# Fitting an antibody to an acidic loop and a greasy helix

How does one antibody grip both a cluster of negative charges and a hydrophobic patch? This site on a DUF3303 domain-containing protein from a Chloroflexota bacterium poses that problem. Aspartates, which need polar partners to replace their water, crowd a loop and the adjoining helix, while a nearby helical stretch exposes methionine, proline, valine and alanine.

The target sequence: MLFHITHRHNWETCPLNSDDPAGQVGDMKAVVEGNDQVTVLGSWMDAPAHKGYMIIEADNAAAIMTLCMPLVALGEMEVVPVSEFGEISDAALAAISGQ

The starting antibody Fv: VH: QVQLTESGPGLVAPSQSLSITCTVSGFSLSLYSVHWVRQPPGKGLEWLVVIFHDDGKVYNSALKSRLSISKDNSKSQVFLKMNSLQTDDTAMYYCARLLGDVYWGQGTTLTVSS VL: DIELTQSPATLSVTPGDSVSLSCRASQSINYKLHWYQQKSHESPRLLIKYVLVLDSGIPSRFSGSGSGTDFTLSINSVETEDFGMYFCQQSYSKRRTFGGGTKLEIK

Co-folded model of the target and the binder:
Amino acid sequence: MLFHITHRHNWETCPLNSDDPAGQVGDMKAVVEGNDQVTVLGSWMDAPAHKGYMIIEADNAAAIMTLCMPLVALGEMEVVPVSEFGEISDAALAAISGQ
Amino acid sequence: QVQLTESGPGLVAPSQSLSITCTVSGFSLSLYSVHWVRQPPGKGLEWLVVIFHDDGKVYNSALKSRLSISKDNSKSQVFLKMNSLQTDDTAMYYCARLLGDVYWGQGTTLTVSS
Amino acid sequence: DIELTQSPATLSVTPGDSVSLSCRASQSINYKLHWYQQKSHESPRLLIKYVLVLDSGIPSRFSGSGSGTDFTLSINSVETEDFGMYFCQQSYSKRRTFGGGTKLEIK
Repeated sequence: MLFHITHRHNWETCPLNSDDPAGQVGDMKAVVEGNDQVTVLGSWMDAPAHKGYMIIEADNAAAIMTLCMPLVALGEMEVVPVSEFGEISDAALAAISGQ
Repeated sequence: QVQLTESGPGLVAPSQSLSITCTVSGFSLSLYSVHWVRQPPGKGLEWLVVIFHDDGKVYNSALKSRLSISKDNSKSQVFLKMNSLQTDDTAMYYCARLLGDVYWGQGTTLTVSS
Repeated sequence: DIELTQSPATLSVTPGDSVSLSCRASQSINYKLHWYQQKSHESPRLLIKYVLVLDSGIPSRFSGSGSGTDFTLSINSVETEDFGMYFCQQSYSKRRTFGGGTKLEIK
């Protein structure tokens, strides 16, 4: 199952403004590498806005929470289930045409 | 690879001062903080002090009057000093990197005895 | 200063038992709690960071849980290599603190 993740922090919690910036970035790198239960398909940063975005594949919310704890400790995280456009559009067209 | 190595005097008399050096490799002191932690024989871990990448320092509140820390980024060395040693300062002294990937030195034993 | 209180001080078990070790913080520490193992004559080894995240190479029989001020390290089916000391450590404050430790020993 695919999820879109938005995470944000603020000026006070920003890894680059911390007392140990390379260590904080190291913890963030571990998140984007994923693990056996959560595959990270892509990861992007809007650094000026203190926001990051990921597309992930996972089977359960607990696995997502476990991988992303370093982000949760710094700020907010939103997790939204998503589907590929083609999958949704095909299902919609089939419903319209068939029936 | 990342290493931290402590070197110190081993044996010191009461009321004297401790100087211990942590030599690091595989990472830059201009980017990472280094912590000192001690462990008395058969007891738990006691955090002592951190020196940050920008030379900021935070001390254990109970020990701050006796501790000082400094570093030399170009030599990859961190220096711990502790004054007015007593026998209960006898411990293993570790330096460590505690954020990102975590690394501890092997420790150096300090014995405070007459 | 943030105090971490670990209990019990000693836990005697037979290999194969499942156990839980407690760490209680004197204030909320926002998931910035970490667990270390220390075997005799060795440096501490990171087990779990941020309450839940196993460090690389740590067996899946180790797990963490908790929130707020109460945290738990669980070991499913203790193995002989697991005996030793366990410490919790908080990174919420710049002034780090460790718990007093729990000794896991063979019964």

Numbering runs sequentially along each chain, and antibody residues are labelled heavy or light. Every structure and binding effect here, however plausible, is a prediction rather than a measurement. Each variant is compared with the parent sequence, the best design up to that point.

## 1. Heavy F52R

Heavy Phe52, in CDR-H2, rests against target Asp19. With arginine here the modelled interaction gets stronger, and F52R joins the parent sequence. Arg52 keeps that contact, adds a salt bridge to it and hydrogen bonds to the target's Ser18 backbone. Light Arg96 also pairs with Asp19, although heavy His53 loses touch with it. A cation probably suits this carboxylate better than an uncharged ring.

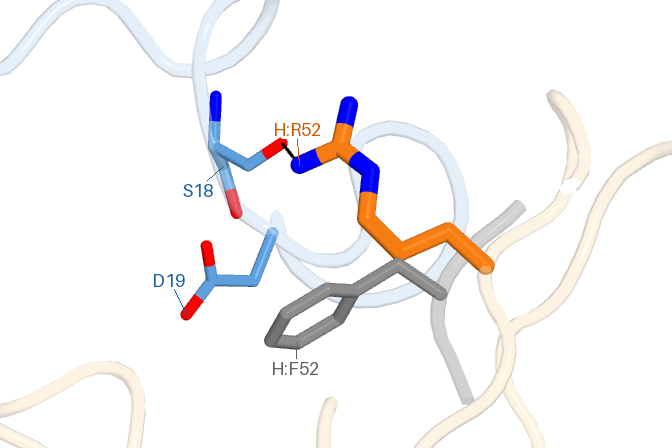
Heavy F52R beside target Ser18 and Asp19, with the old side chain gray, the new one orange and the target blue. In every panel, a dashed line is a polar contact in that particular model; only those that persist from model to model count as bonds in the text.

## 2. Heavy S33A

In CDR-H1, heavy Ser33 touches target Asp20 and hydrogen bonds to the Asp19 backbone. Computed binding goes up with alanine, which is kept. Ala33 still touches Asp20 and now bonds to it through its own backbone, suggesting that the hydroxyl is dispensable.

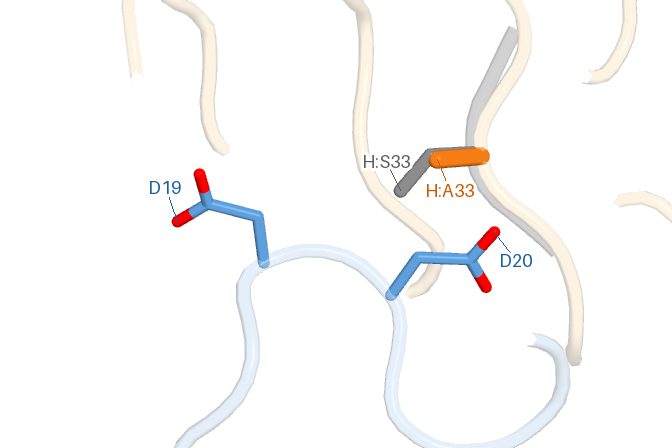
Heavy S33A with target Asp19 and Asp20.

## 3. Heavy Y32K

Heavy Tyr32 covers target Ala22 and Gly23. The predicted effect of lysine is negative. Lys32 retains only the Ala22 contact, perhaps because a flexible chain covers these small residues less well than a flat ring.

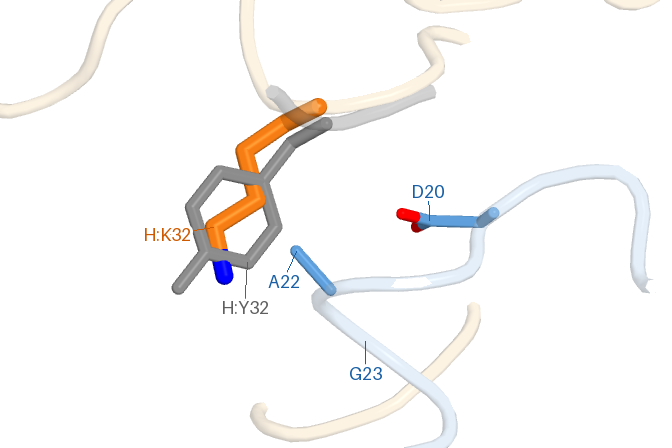
Heavy Y32K near target Asp20, Ala22 and Gly23.

## 4. Heavy L99S / light Y31G

Heavy Leu99, in CDR-H3, touches target Asp20, Gly23 and Gln24, while light Tyr31, in CDR-L1, lies on target Met69 and Val72. The pair is disfavored by the calculation. Ser99 hydrogen bonds to Asp20 but gives up Gln24, Gly31 makes no lasting contact, and light Asn30 loses its bond to the target's Ala73 backbone. Either substitution could be responsible.

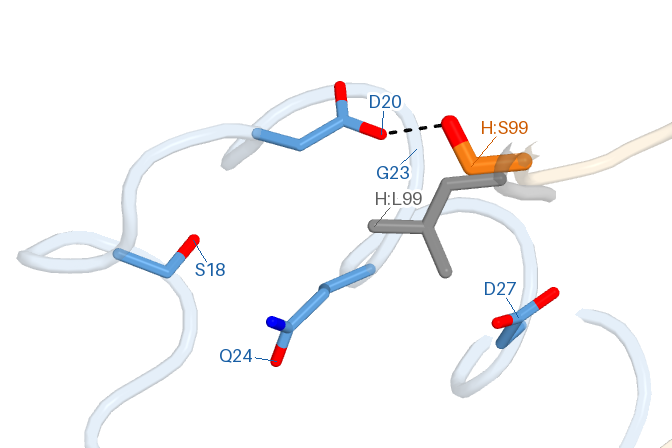
Heavy L99S among target Asp20, Gly23, Gln24 and Asp27.

## 5. Heavy L99S

Now heavy Leu99 alone changes, from its place against target Asp20, Gly23 and Gln24. Predicted binding is weaker. Serine again bonds to Asp20, but the Gln24 contact disappears, as does light Tyr50's hydrogen bond to that residue. In this background, the new bond apparently cannot repay those losses.

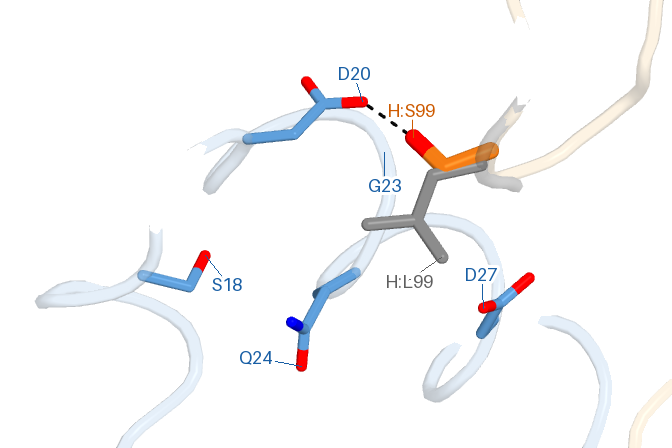
Heavy L99S on its own, with target Asp20, Gly23 and Gln24.

## 6. Heavy G100R / light K94R

The backbone of heavy Gly100 hydrogen bonds to target Asp27 and to the Gly23 backbone; light Lys94 only grazes target Asp19. Computed binding drops sharply, and no reliable bound arrangement emerges. Arginine may crowd glycine's close approach to the helix, but the two substitutions cannot be separated here.

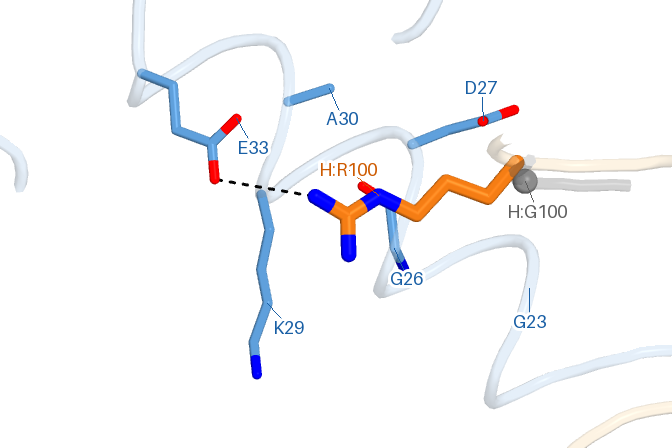
Heavy G100R with target Gly23, Gly26, Asp27 and Ala30.

## 7. Heavy Y32G

This substitution removes the heavy Tyr32 ring from target Ala22 and Gly23. The modelled interaction gets weaker. Gly32 merely brushes target Asp20, although heavy Leu31 gains a backbone bond to Ala22 and heavy Arg97 a salt bridge to Asp20. As with lysine, lost coverage of the helix is the likely cost.

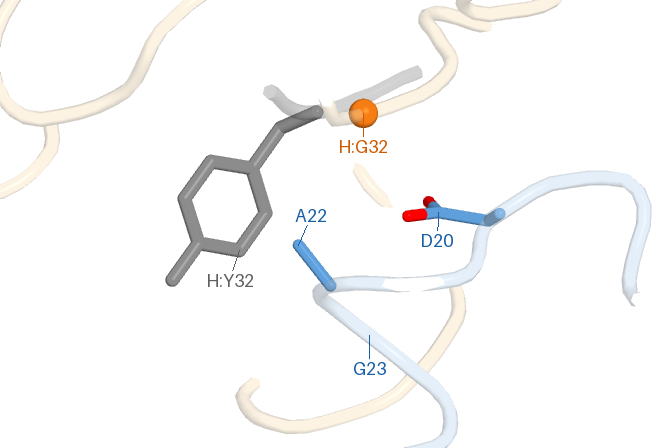
Heavy Y32G near target Asp20, Ala22 and Gly23.

## 8. Heavy H53W / light K32F

Heavy His53 sits against target Pro21, and light Lys32 against target Ala73. The predicted effect is strongly negative. Both new rings keep those contacts, while light Asn30 loses its bond to the Ala73 backbone. Added bulk may disturb the fit, but the contacts hardly explain so large a drop.

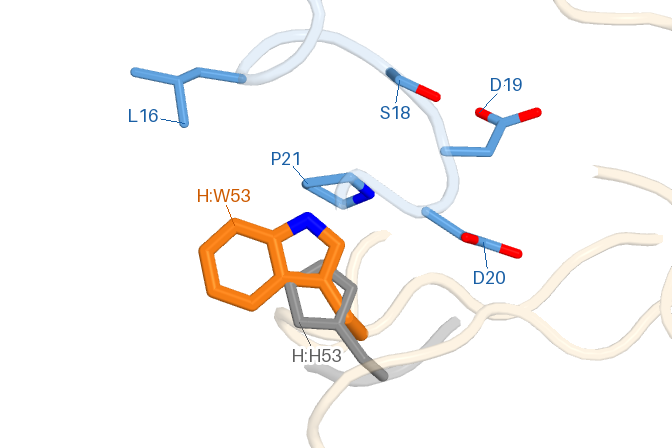
Heavy H53W beside target Asp19, Asp20 and Pro21.

## 9. Heavy L99S / light K32N

Heavy Leu99, touching target Asp20, Gly23 and Gln24, is replaced together with light Lys32, which touches target Ala73. The combination is favored by the calculation, and both substitutions enter the parent sequence. Asn32 hydrogen bonds to the Ala73 backbone, Ser99 lies against Asp20 and Gly23, and heavy Arg52 reaches target Pro21. Since L99S alone is disfavored in the same parent, K32N makes the difference, plausibly because its short amide suits the exposed backbone.

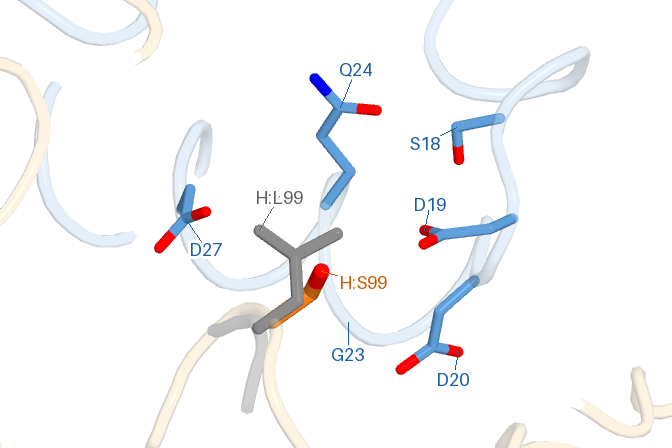
Heavy L99S, paired here with light K32N, near target Asp20, Gly23 and Gln24.

## 10. Heavy D54N

Heavy Asp54, in CDR-H2, has no persistent contact with the target. With asparagine, predicted binding is much weaker and the complex has no dependable pose. Removing negative charge near an acidic loop sounds helpful, and the contacts offer no explanation for this result.

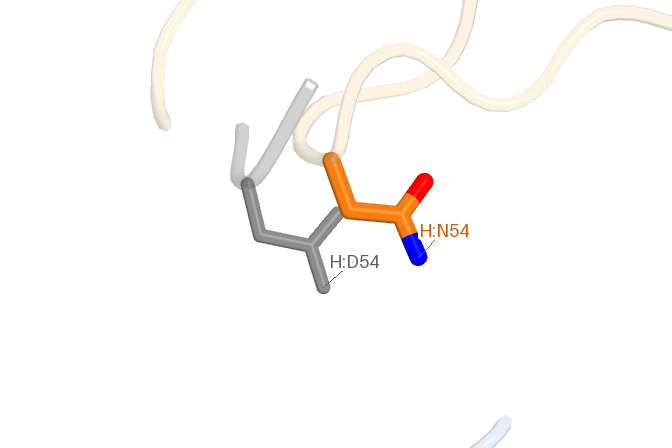
Heavy D54N, with no target residue close enough to be drawn.

## 11. Light K49F

Light Lys49, a framework residue, forms a salt bridge with target Asp27. Computed binding goes down steeply with phenylalanine, leaving the docking uncertain. A nonpolar ring cannot balance the carboxylate, which probably needs this charged partner.

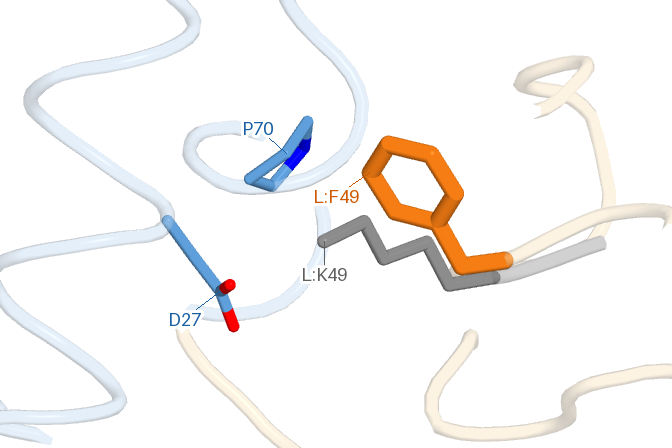
Light K49F with target Asp27 and Pro70.

## 12. Heavy G100I

Isoleucine replaces heavy Gly100, whose backbone bonds to target Gly23 and Asp27. The calculation strongly disfavors it and settles on no trustworthy pose. A branched side chain likely cannot fit where the backbone runs so close to the helix.

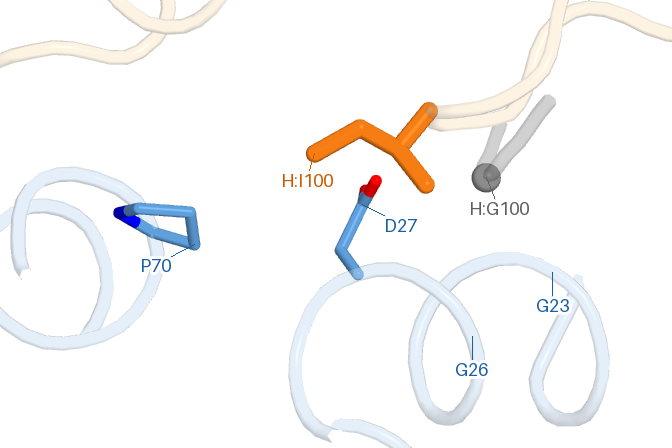
Heavy G100I overlaid on the parent's pose, with target Gly23, Gly26, Asp27 and Pro70.

## 13. Light Y31G

Light Tyr31 now touches target Met69, Val72 and Ala73. With glycine, predicted binding is stronger, so Y31G is carried forward. Gly31 only skims Met69 and Ala73, and light Val51 takes over from light Val53 against Met69. The contacts do not clearly explain the gain. Variant 4 differs from this one only by having lysine at light 32, so glycine may help by letting Asn32 settle against the helix.

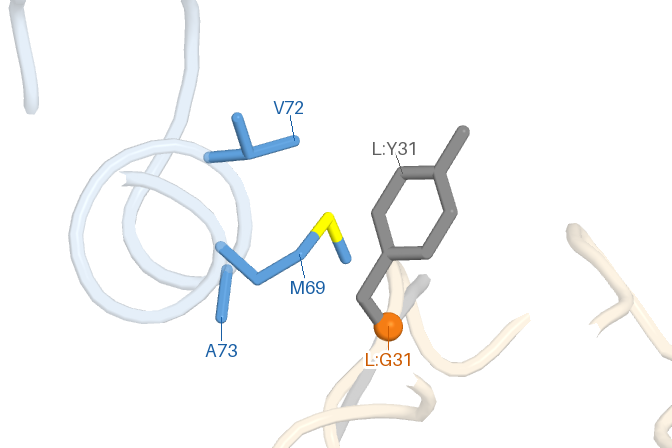
Light Y31G beside target Met69, Val72 and Ala73.

## 14. Heavy G100P

Heavy Gly100, with its backbone bonds to target Gly23 and Asp27, becomes proline. The modelled interaction gets far weaker. Pro100 touches target Gly23 and Gly26 but makes neither bond, and heavy Ala33 loses its bond to target Asp20. Proline both adds bulk and lacks a backbone NH, and either could spoil the close approach.

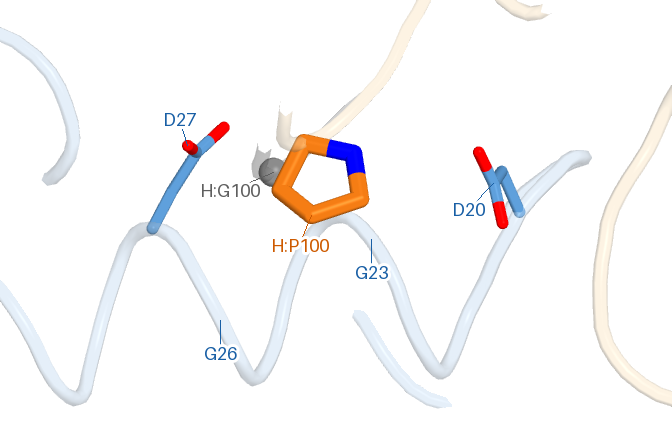
Heavy G100P among target Asp20, Gly23, Gly26 and Asp27.

## 15. Heavy H53K

Heavy His53 leans on target Pro21. Lysine has a large negative predicted effect. It still touches Pro21, and heavy Ser99 gains a bond to target Asp20, but heavy Ala33 and Arg52 lose their bonds to target Asp20 and Ser18. Taken with the tryptophan variant, this suggests that histidine's compact ring helps position its neighbours.

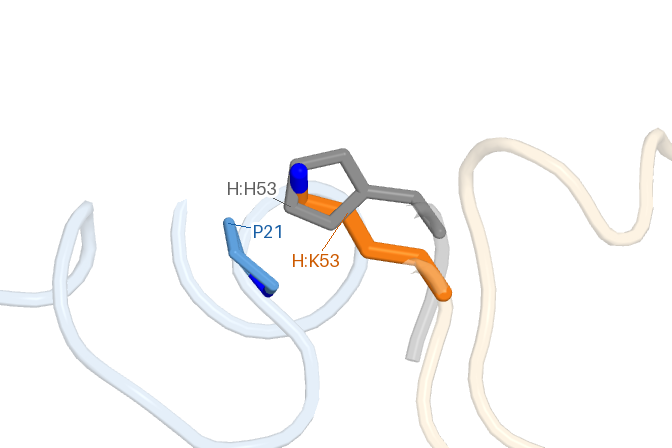
Heavy H53K against target Pro21.

## 16. Heavy G100Y / light K49V

Both original residues engage target Asp27: heavy Gly100 through its backbone, which also bonds to target Gly23, and light Lys49 through a salt bridge. Predicted binding is far weaker, with no convincing pose. Crowding and lost charge pairing could each contribute.

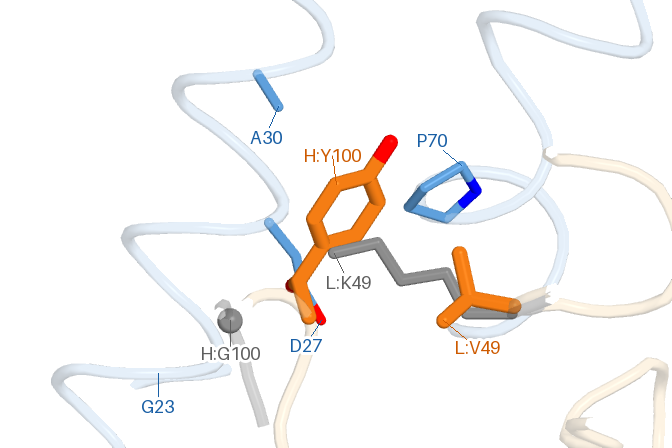
Heavy G100Y and light K49V around target Gly23, Asp27, Ala30 and Pro70.

## 17. Heavy G100E / light L52I

Heavy Gly100 bonds to target Gly23 and Asp27, while light Leu52, in CDR-L2, lies across target Met65, Thr66 and Met69. Computed binding falls a long way. Glu100 touches target Gly23 and Gly26 without the backbone bonds, and Ile52 loses Met65. Earlier variants make Glu100 the likelier cause, especially with its negative charge near Asp27, but L52I is never tested alone.

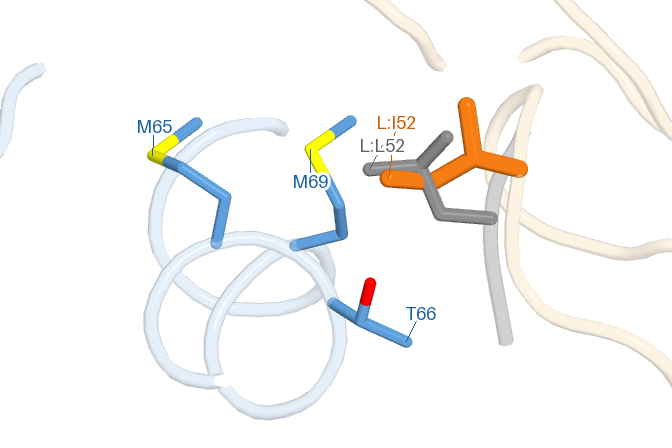
Light L52I with target Met65, Thr66 and Met69.

## 18. Heavy S99L

Heavy Ser99, against target Asp20 and Gly23, returns to leucine. The reversion is disfavored by the calculation. Leucine regains target Gln24, as does light Tyr50, but heavy Leu31, heavy Arg52 and light Lys94 lose contacts with target Ala22, Pro21 and Asn17, respectively. Given variant 5, the preferred size here seems to depend on the light chain's CDR-L1.

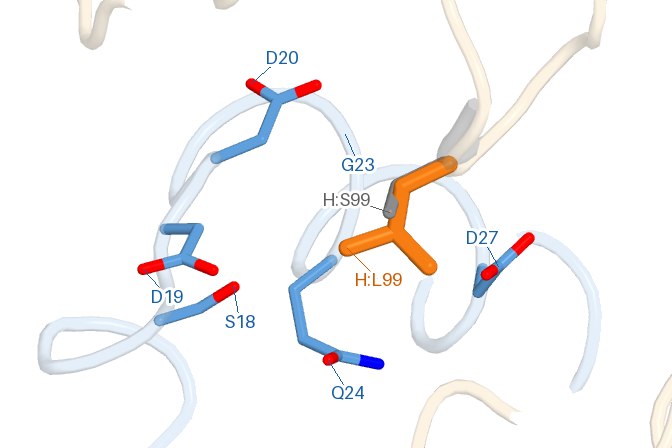
Heavy S99L near target Asp20, Gly23, Gln24 and Asp27.

## What this target wants

The best design is variant 13, which carries heavy S33A/F52R/L99S and light Y31G/K32N. Its predicted binding is far stronger than that of the start, and its modelled interface is confident.

The final sequence: VH: QVQLTESGPGLVAPSQSLSITCTVSGFSLSLYAVHWVRQPPGKGLEWLVVIRHDDGKVYNSALKSRLSISKDNSKSQVFLKMNSLQTDDTAMYYCARLSGDVYWGQGTTLTVSS VL: DIELTQSPATLSVTPGDSVSLSCRASQSINGNLHWYQQKSHESPRLLIKYVLVLDSGIPSRFSGSGSGTDFTLSINSVETEDFGMYFCQQSYSKRRTFGGGTKLEIK

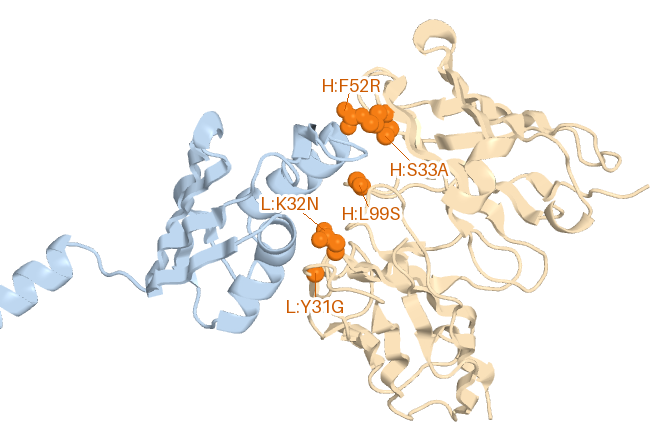
The final complex, with the target pale blue, the antibody pale orange and the side chains that differ from the start as orange spheres.

Around the target's acidic loop, the predictions favor arginine at heavy 52, alanine at heavy 33 and histidine at heavy 53, with light Arg96 supplying a salt bridge to Asp19. Heavy Tyr32 provides a flat cover for target Ala22 and Gly23. At target Asp27, they favor the charge of light Lys49 and the bare backbone of heavy Gly100, joined by a hydrogen bond from light Tyr50.

On the hydrophobic stretch, light Tyr50, Val51 and Leu52 supply the modelled packing around target Met69, while the amides of light Asn30 and Asn32 bond to the backbone at Ala73. Glycine at light 31 and serine at heavy 99 are favored only in designs that also carry light Asn32.

The calculations argue against adding a side chain at heavy 100, making light 49 nonpolar, or replacing the rings at heavy 32 and 53. They also favor keeping heavy Asp54, even though it makes no steady contact with the target.